Editing a minibinder against a YbaK domain protein

The starting design is a helical minibinder of 77 residues, modelled against a YbaK/proline--tRNA ligase associated domain protein from Lactobacillaceae. It sits on the target mainly through its fourth helix.

Target sequence: MTLSAYEEAIDFLQQNAIPYNEVKHEAVWTMAEANQLDLPNDVVIKNLFLKKRKTNEFFLCIVVGQKKVDFKTLAPQLQLSRSKLGFANEMDLADVLGLKPGFVTPLGLPHDEQNQVTVLLDKELQKVDSIGIHPNSNTATVFVTYEDLLKIIKYSHHQMMIVDLD

Starting design: MTEEEEQEEAYKAFAILYKKAQGSPPPEGLAKAKRTKEEIAILFKYYALYKAAEGNPAKEEEVLHDFQEEMFQPLPL

Predicted starting complex, target first:
Amino acid sequence: MTLSAYEEAIDFLQQNAIPYNEVKHEAVWTMAEANQLDLPNDVVIKNLFLKKRKTNEFFLCIVVGQKKVDFKTLAPQLQLSRSKLGFANEMDLADVLGLKPGFVTPLGLPHDEQNQVTVLLDKELQKVDSIGIHPNSNTATVFVTYEDLLKIIKYSHHQMMIVDLD
Amino acid sequence: MTEEEEQEEAYKAFAILYKKAQGSPPPEGLAKAKRTKEEIAILFKYYALYKAAEGNPAKEEEVLHDFQEEMFQPLPL
Repeated sequence: MTLSAYEEAIDFLQQNAIPYNEVKHEAVWTMAEANQLDLPNDVVIKNLFLKKRKTNEFFLCIVVGQKKVDFKTLAPQLQLSRSKLGFANEMDLADVLGLKPGFVTPLGLPHDEQNQVTVLLDKELQKVDSIGIHPNSNTATVFVTYEDLLKIIKYSHHQMMIVDLD
Repeated sequence: MTEEEEQEEAYKAFAILYKKAQGSPPPEGLAKAKRTKEEIAILFKYYALYKAAEGNPAKEEEVLHDFQEEMFQPLPL
């Protein structure tokens, strides 16, 4: 018997003693839908699964939700031209993070056993009191502190860097 | 064009562009999400650019790259 993606996310948090609050809700597919939920945090967070194009180098960019990530701004911080940075596709997402489109979350990181993902943390995340992330399901949100987000990345054995998206 | 017709054409454009960019059809919930006028304009813009680029793989790839940068940012967490 295999665990669901949701069960794997919850097991990871519990096995690593990471405290969280969980809220169940209807499926969300757009930022407009996410913004209409009555969730306990003030700031919507979004996750972009990115790729150095034509390679197996991936980035998970965790962003304070209302800002647009400009690849002209981000790519140089990764020592890339804009044209070399793109979105990963659905096959990459499934293979690397074990996730489907619309479900991108740092709680997929334990699936990346080859540690192909570098996490890019929006520097403004440091100011967010409660960070809402999906437990590998778009019908639930778990809330963790910034410090506990860093533990998720560290305990899943991934590198991280802070990026300036402003 | 009626609002309903506009949503249907936007749905078709999104599904085509998404499949070309991602390699598979979009999930139904994402495909059927109601689009704003601004989102519809972006979809029609990139659909036209993609059609103009057909037959030139480098231009197709560039259009799809720009489409994703502009259109994939409204997606949820």

Along that helix, binder E61, D66 and E69 form salt bridges with a basic patch made of target R53, K54 and R82. Binder Q68 and F72 rest on target F87, and binder Q73 lies against target K68 and V69. Elsewhere, the first helix meets target E90, and the binder's loop prolines P27 and P76 touch target W29.

All structures here are computed, and whether an edit helps or harms binding is a prediction, untested by measurement. Each trial edits the baseline, meaning the best design so far.

Trial 1. What does Q73L do in the binder's fourth helix? Result: it is predicted to be deleterious. Glutamine hydrogen bonds to the backbone of target V69, which a leucine side chain cannot do. Leucine gains contact with target F87 but leaves K68, and the backbone bond between binder P74 and target M31 also goes.

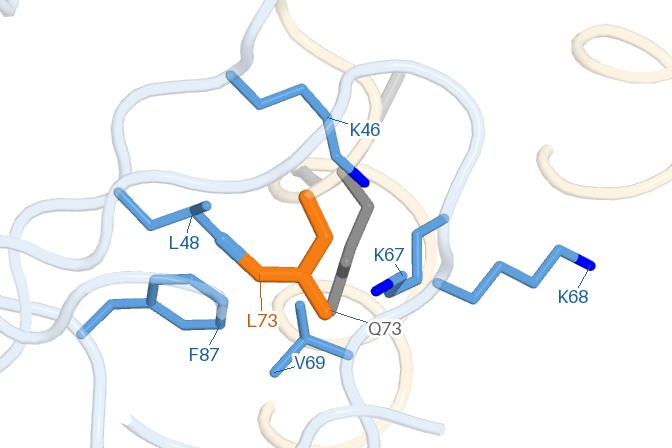
Q73L, with the old side chain in gray, the new in orange, and target residues including K68, V69 and F87 in blue. Dashes in these pictures mark polar contacts in a single prediction; only those that persist from model to model count as bonds in the text.

Trial 2. How does a much larger side chain, Q73W, fare there? Result: the prediction is neutral, and the baseline stays. Tryptophan also gives up the bond to target V69, but lies against target K67 and K68. Contact between its broad ring and those lysines may offset the loss.

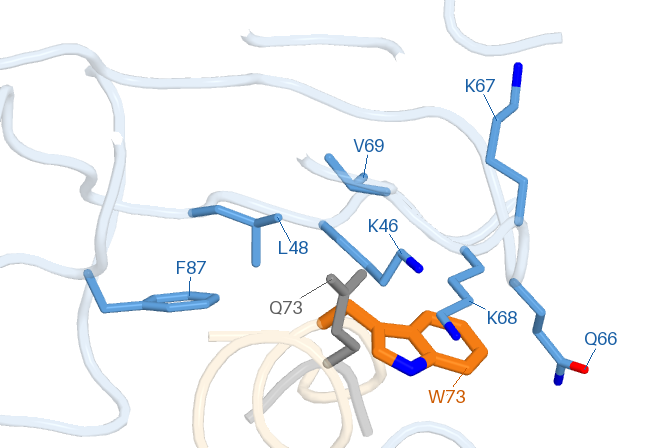
Q73W, shown with target K46, K67, K68 and V69.

Trial 3. What comes of L30I in the second helix? Result: this edit is predicted to be beneficial and joins the baseline. Leucine only grazes target W29, whereas isoleucine settles against both W29 and P101. The two side chains are equal in size, so branching nearer the backbone probably suits these nonpolar rings better.

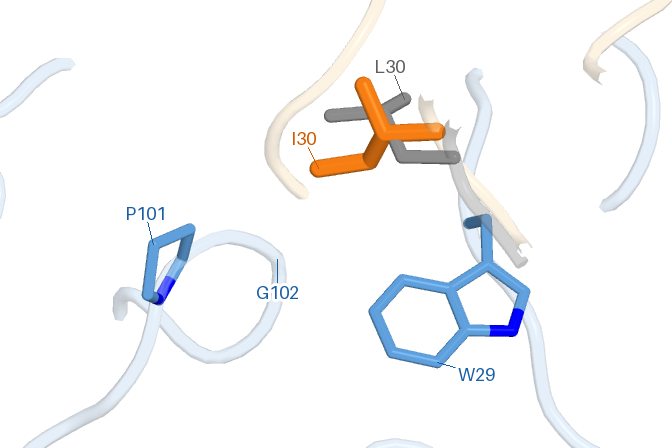
L30I beside target W29, P101 and G102.

Trial 4. What if Q73N shortens the glutamine by one carbon? Result: the effect is predicted to be deleterious. Asparagine keeps the contacts with target K68 and V69, including the bond to the V69 backbone. However, the baseline's glutamine bonds to target K46 through its side chain, while asparagine does so through its backbone, suggesting that reach matters.

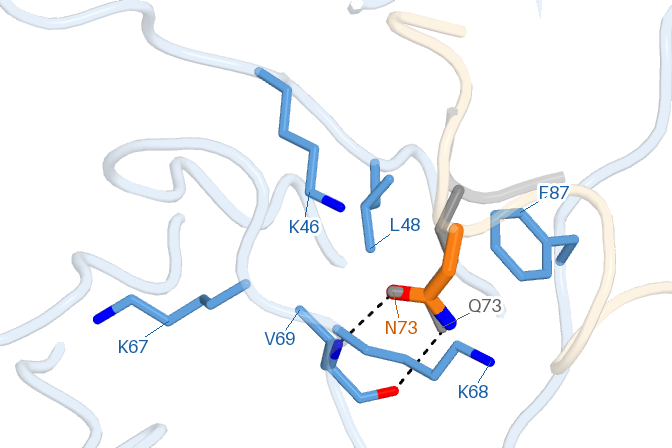
Q73N among target K46, K68 and V69.

Trial 5. How does Q73L behave now that L30I is present? Result: it is predicted to be strongly deleterious. The modelled binder has no reliable placement on the target, so there are no new contacts to interpret. Losing glutamine's side-chain hydrogen bonds to target K46 and V69 may contribute.

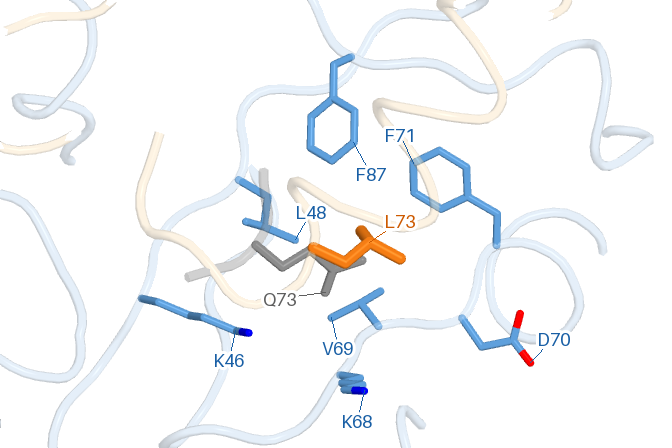
Q73L, shown with target K46, V69, F71 and F87.

Trial 6. Does L77I matter at the binder's C-terminus? Result: the swap is predicted to be neutral and is not kept. Leucine touches target A34 and H134, and its backbone bonds to H134. Isoleucine instead pairs backbone to backbone with target F49, hinting that the tail has alternative placements of similar worth.

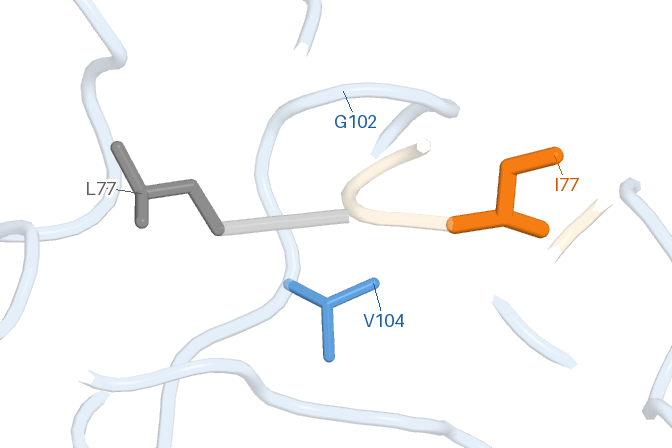
L77I near target G102 and V104, with the old binder overlaid on the new pose.

Trial 7. What happens when Q22K adds a positive charge to the first helix? Result: a strongly deleterious change is predicted. Lysine still bonds to the backbone of target A88, but loses the contact with N89 and bonds to E90 only backbone to backbone, forming no salt bridge. Farther off, binder I30 leaves target P101, and binder Q73 loses its side-chain bond to target K46. The size of the penalty may reflect this wider disturbance.

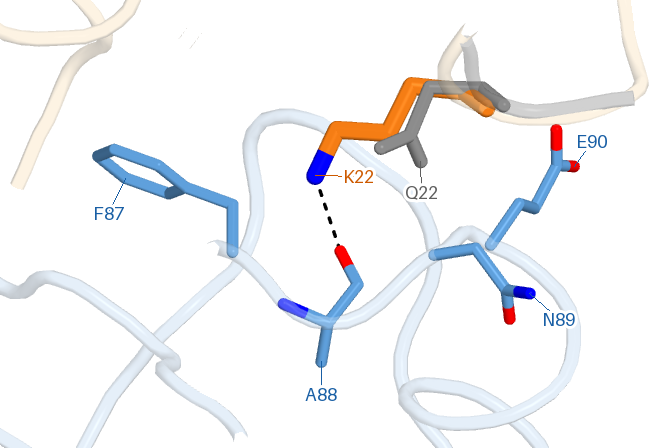
Q22K next to target A88, N89 and E90.

Trial 8. What does the charge reversal E69R do in the fourth helix? Result: it is predicted to be deleterious. Glutamate sits near the like-charged target D70, but forms a salt bridge with R82 and a hydrogen bond to the F71 backbone. Arginine finds new bonds to the backbone of target R82 and L85, yet puts positive charge beside R82, which also loses its bridge to binder D66. Pairing with R82 appears to matter more than avoiding D70.

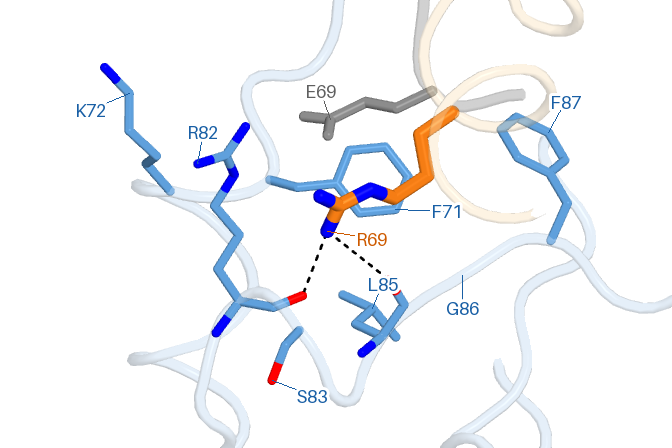
E69R, shown with target F71, R82, L85 and G86.

Trial 9. What follows from trimming a tail residue with L75A? Result: the prediction is deleterious. Leucine and alanine both merely brush target W29 and T30, so their own contacts do not explain it. The effect may be indirect, since binder Q73 loses its side-chain bond to target K46 and comes against L48.

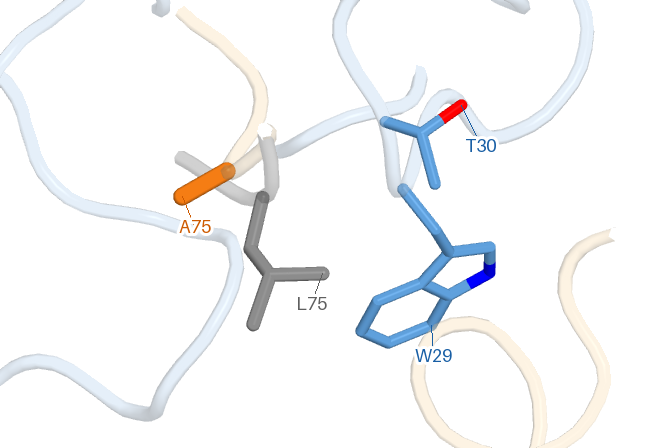
L75A beside target W29 and T30.

Trial 10. How does the short, branched side chain of Q73V do? Result: valine is predicted to be deleterious. It keeps contact with target K68 and V69 and adds F87, but cannot make glutamine's side-chain hydrogen bonds. Binder I30 also slips off target P101. Valine's generally poor fit in helices could add to the cost.

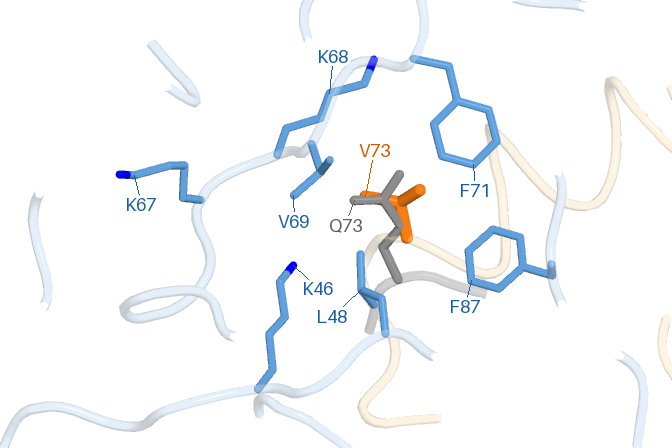
Q73V among target K46, K68, V69 and F87.

Trial 11. What if L75D puts an acid in the tail? Result: this is predicted to be deleterious. Aspartate trades faint contact with target W29 and T30 for faint contact with K46, without a salt bridge, and binder I30 loses target P101. Taken with L75A, this suggests that leucine helps position the tail, though the contacts do not show how.

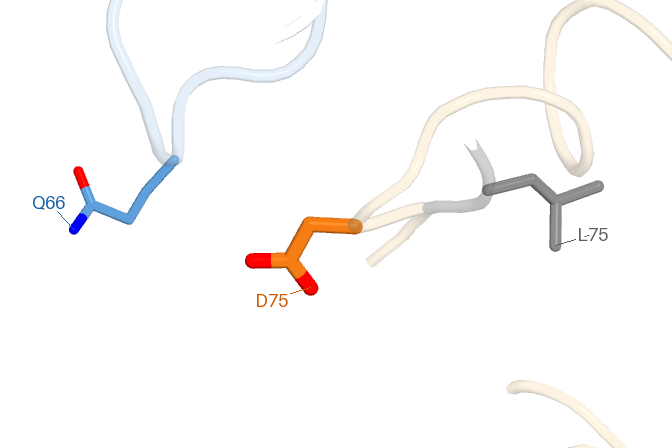
L75D and target Q66, with the old binder overlaid on the new pose.

Trial 12. What does P76N do one residue along? Result: it is predicted to be beneficial and is carried forward with L30I. In the baseline, proline only skims the target. Asparagine hydrogen bonds to target N47 and to the backbone of G102 and V104, nestling against that loop. Binder L77 also gains a backbone bond to target F49, although binder E61 loses its bridge to target K54. The gain plausibly comes from an amide side chain and a backbone NH, both of which proline lacks.

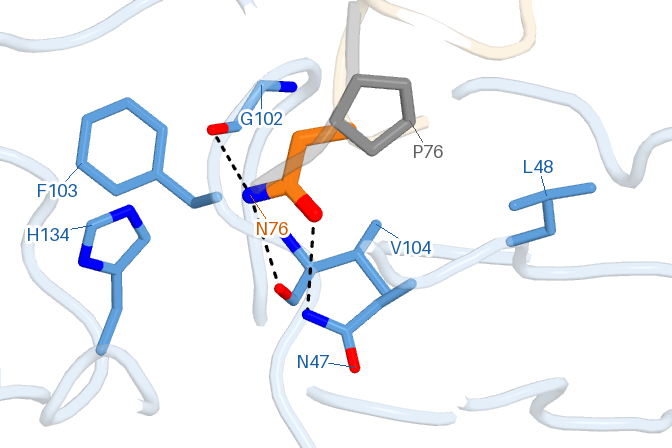
P76N, shown with target N47, G102 and V104.

Trial 13. How does Q73N fare alongside the edited tail? Result: again, it is predicted to be deleterious. This time asparagine retains the side-chain bonds to target K46 and V69, so those alone are not enough. It touches target K68 in place of L48, while binder P74 loses its packing against target M31 and binder N76 loses some contact with target G102. The shorter side chain may hold its bonds at the tail's expense.

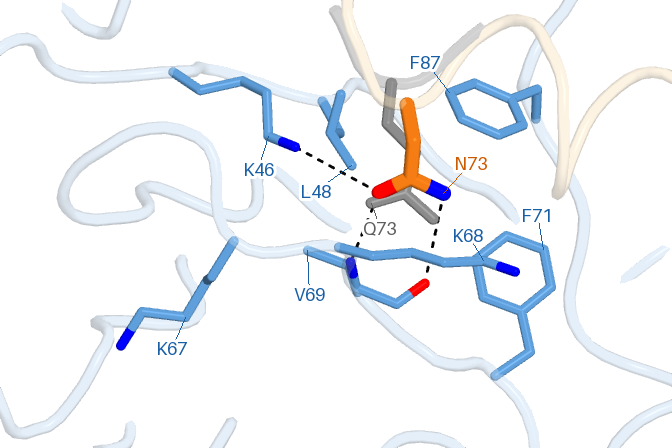
Q73N among target K46, L48, K68 and V69.

Trial 14. What comes of P74Y at the end of the fourth helix? Result: tyrosine is predicted to be beneficial and enters the baseline. It keeps the backbone bond to target M31 and, while giving up proline's packing there, adds a hydrogen bond to target K68. Binder N76 shifts as well, losing a backbone bond to target G102 and gaining bonds to V28 and W29. Either the new hydroxyl or the rearranged tail could account for the gain.

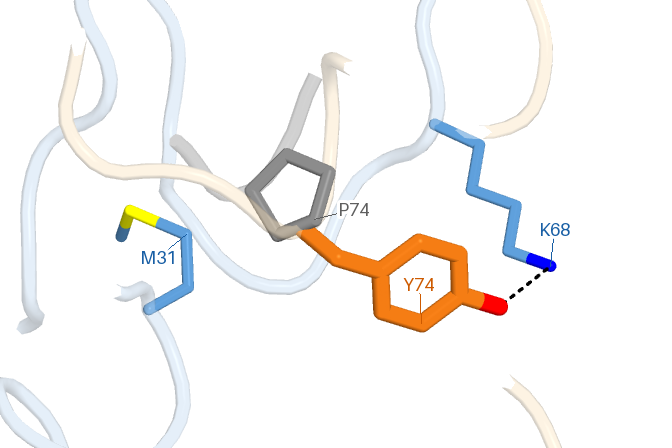
P74Y beside target M31 and K68.

Trial 15. Does the more flexible side chain of L77M make a difference? Result: the edit is predicted to be neutral, so leucine stays. Leucine's backbone bonds to that of target G102, F103 and V104. Methionine exchanges these for a backbone bond to target F49 and contact with F87 and P101, while binder Q68 leaves F87. The gains and losses seem to cancel.

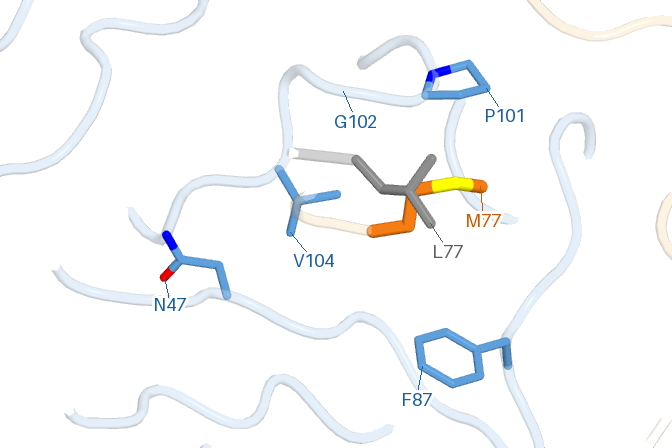
L77M, shown with target F87, P101, G102 and V104.

The best design overall is L30I/P74Y/P76N. It is predicted to bind far better than the start, and its interface is modelled with confidence.

Final design: MTEEEEQEEAYKAFAILYKKAQGSPPPEGIAKAKRTKEEIAILFKYYALYKAAEGNPAKEEEVLHDFQEEMFQYLNL

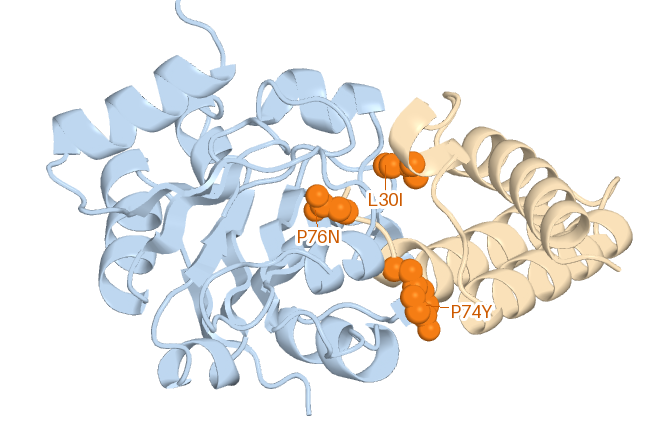
The final complex, with the target in pale blue, the binder in pale orange, and the side chains changed by L30I/P74Y/P76N as orange spheres.

So what does this target want from a binder? The predictions favor a fourth helix that offers acids to the target's basic patch, with binder E61 facing target R53 and binder D66 and E69 facing target R82. Binder H65 lies against both arginines, and binder Q68 and F72 cover target F87. Of these binder positions only E69 is tested here, and reversing its charge is disfavored.

The predictions also favor keeping glutamine at binder positions 22 and 73, where it bonds to the target's backbone. Lysine is the edit to avoid at 22. Position 73 seems to need reach: the shorter leucine, valine and asparagine all do worse, while tryptophan only breaks even.

Around that core, the models prefer isoleucine at binder position 30 against target W29, and hydrogen-bonding side chains in place of the C-terminal prolines: tyrosine at 74 for target K68, and asparagine at 76 for the target's V28 backbone and H134. Binder position 77 tolerates isoleucine or methionine. At binder position 75, they favor leucine over alanine or aspartate, even though it hardly meets the target.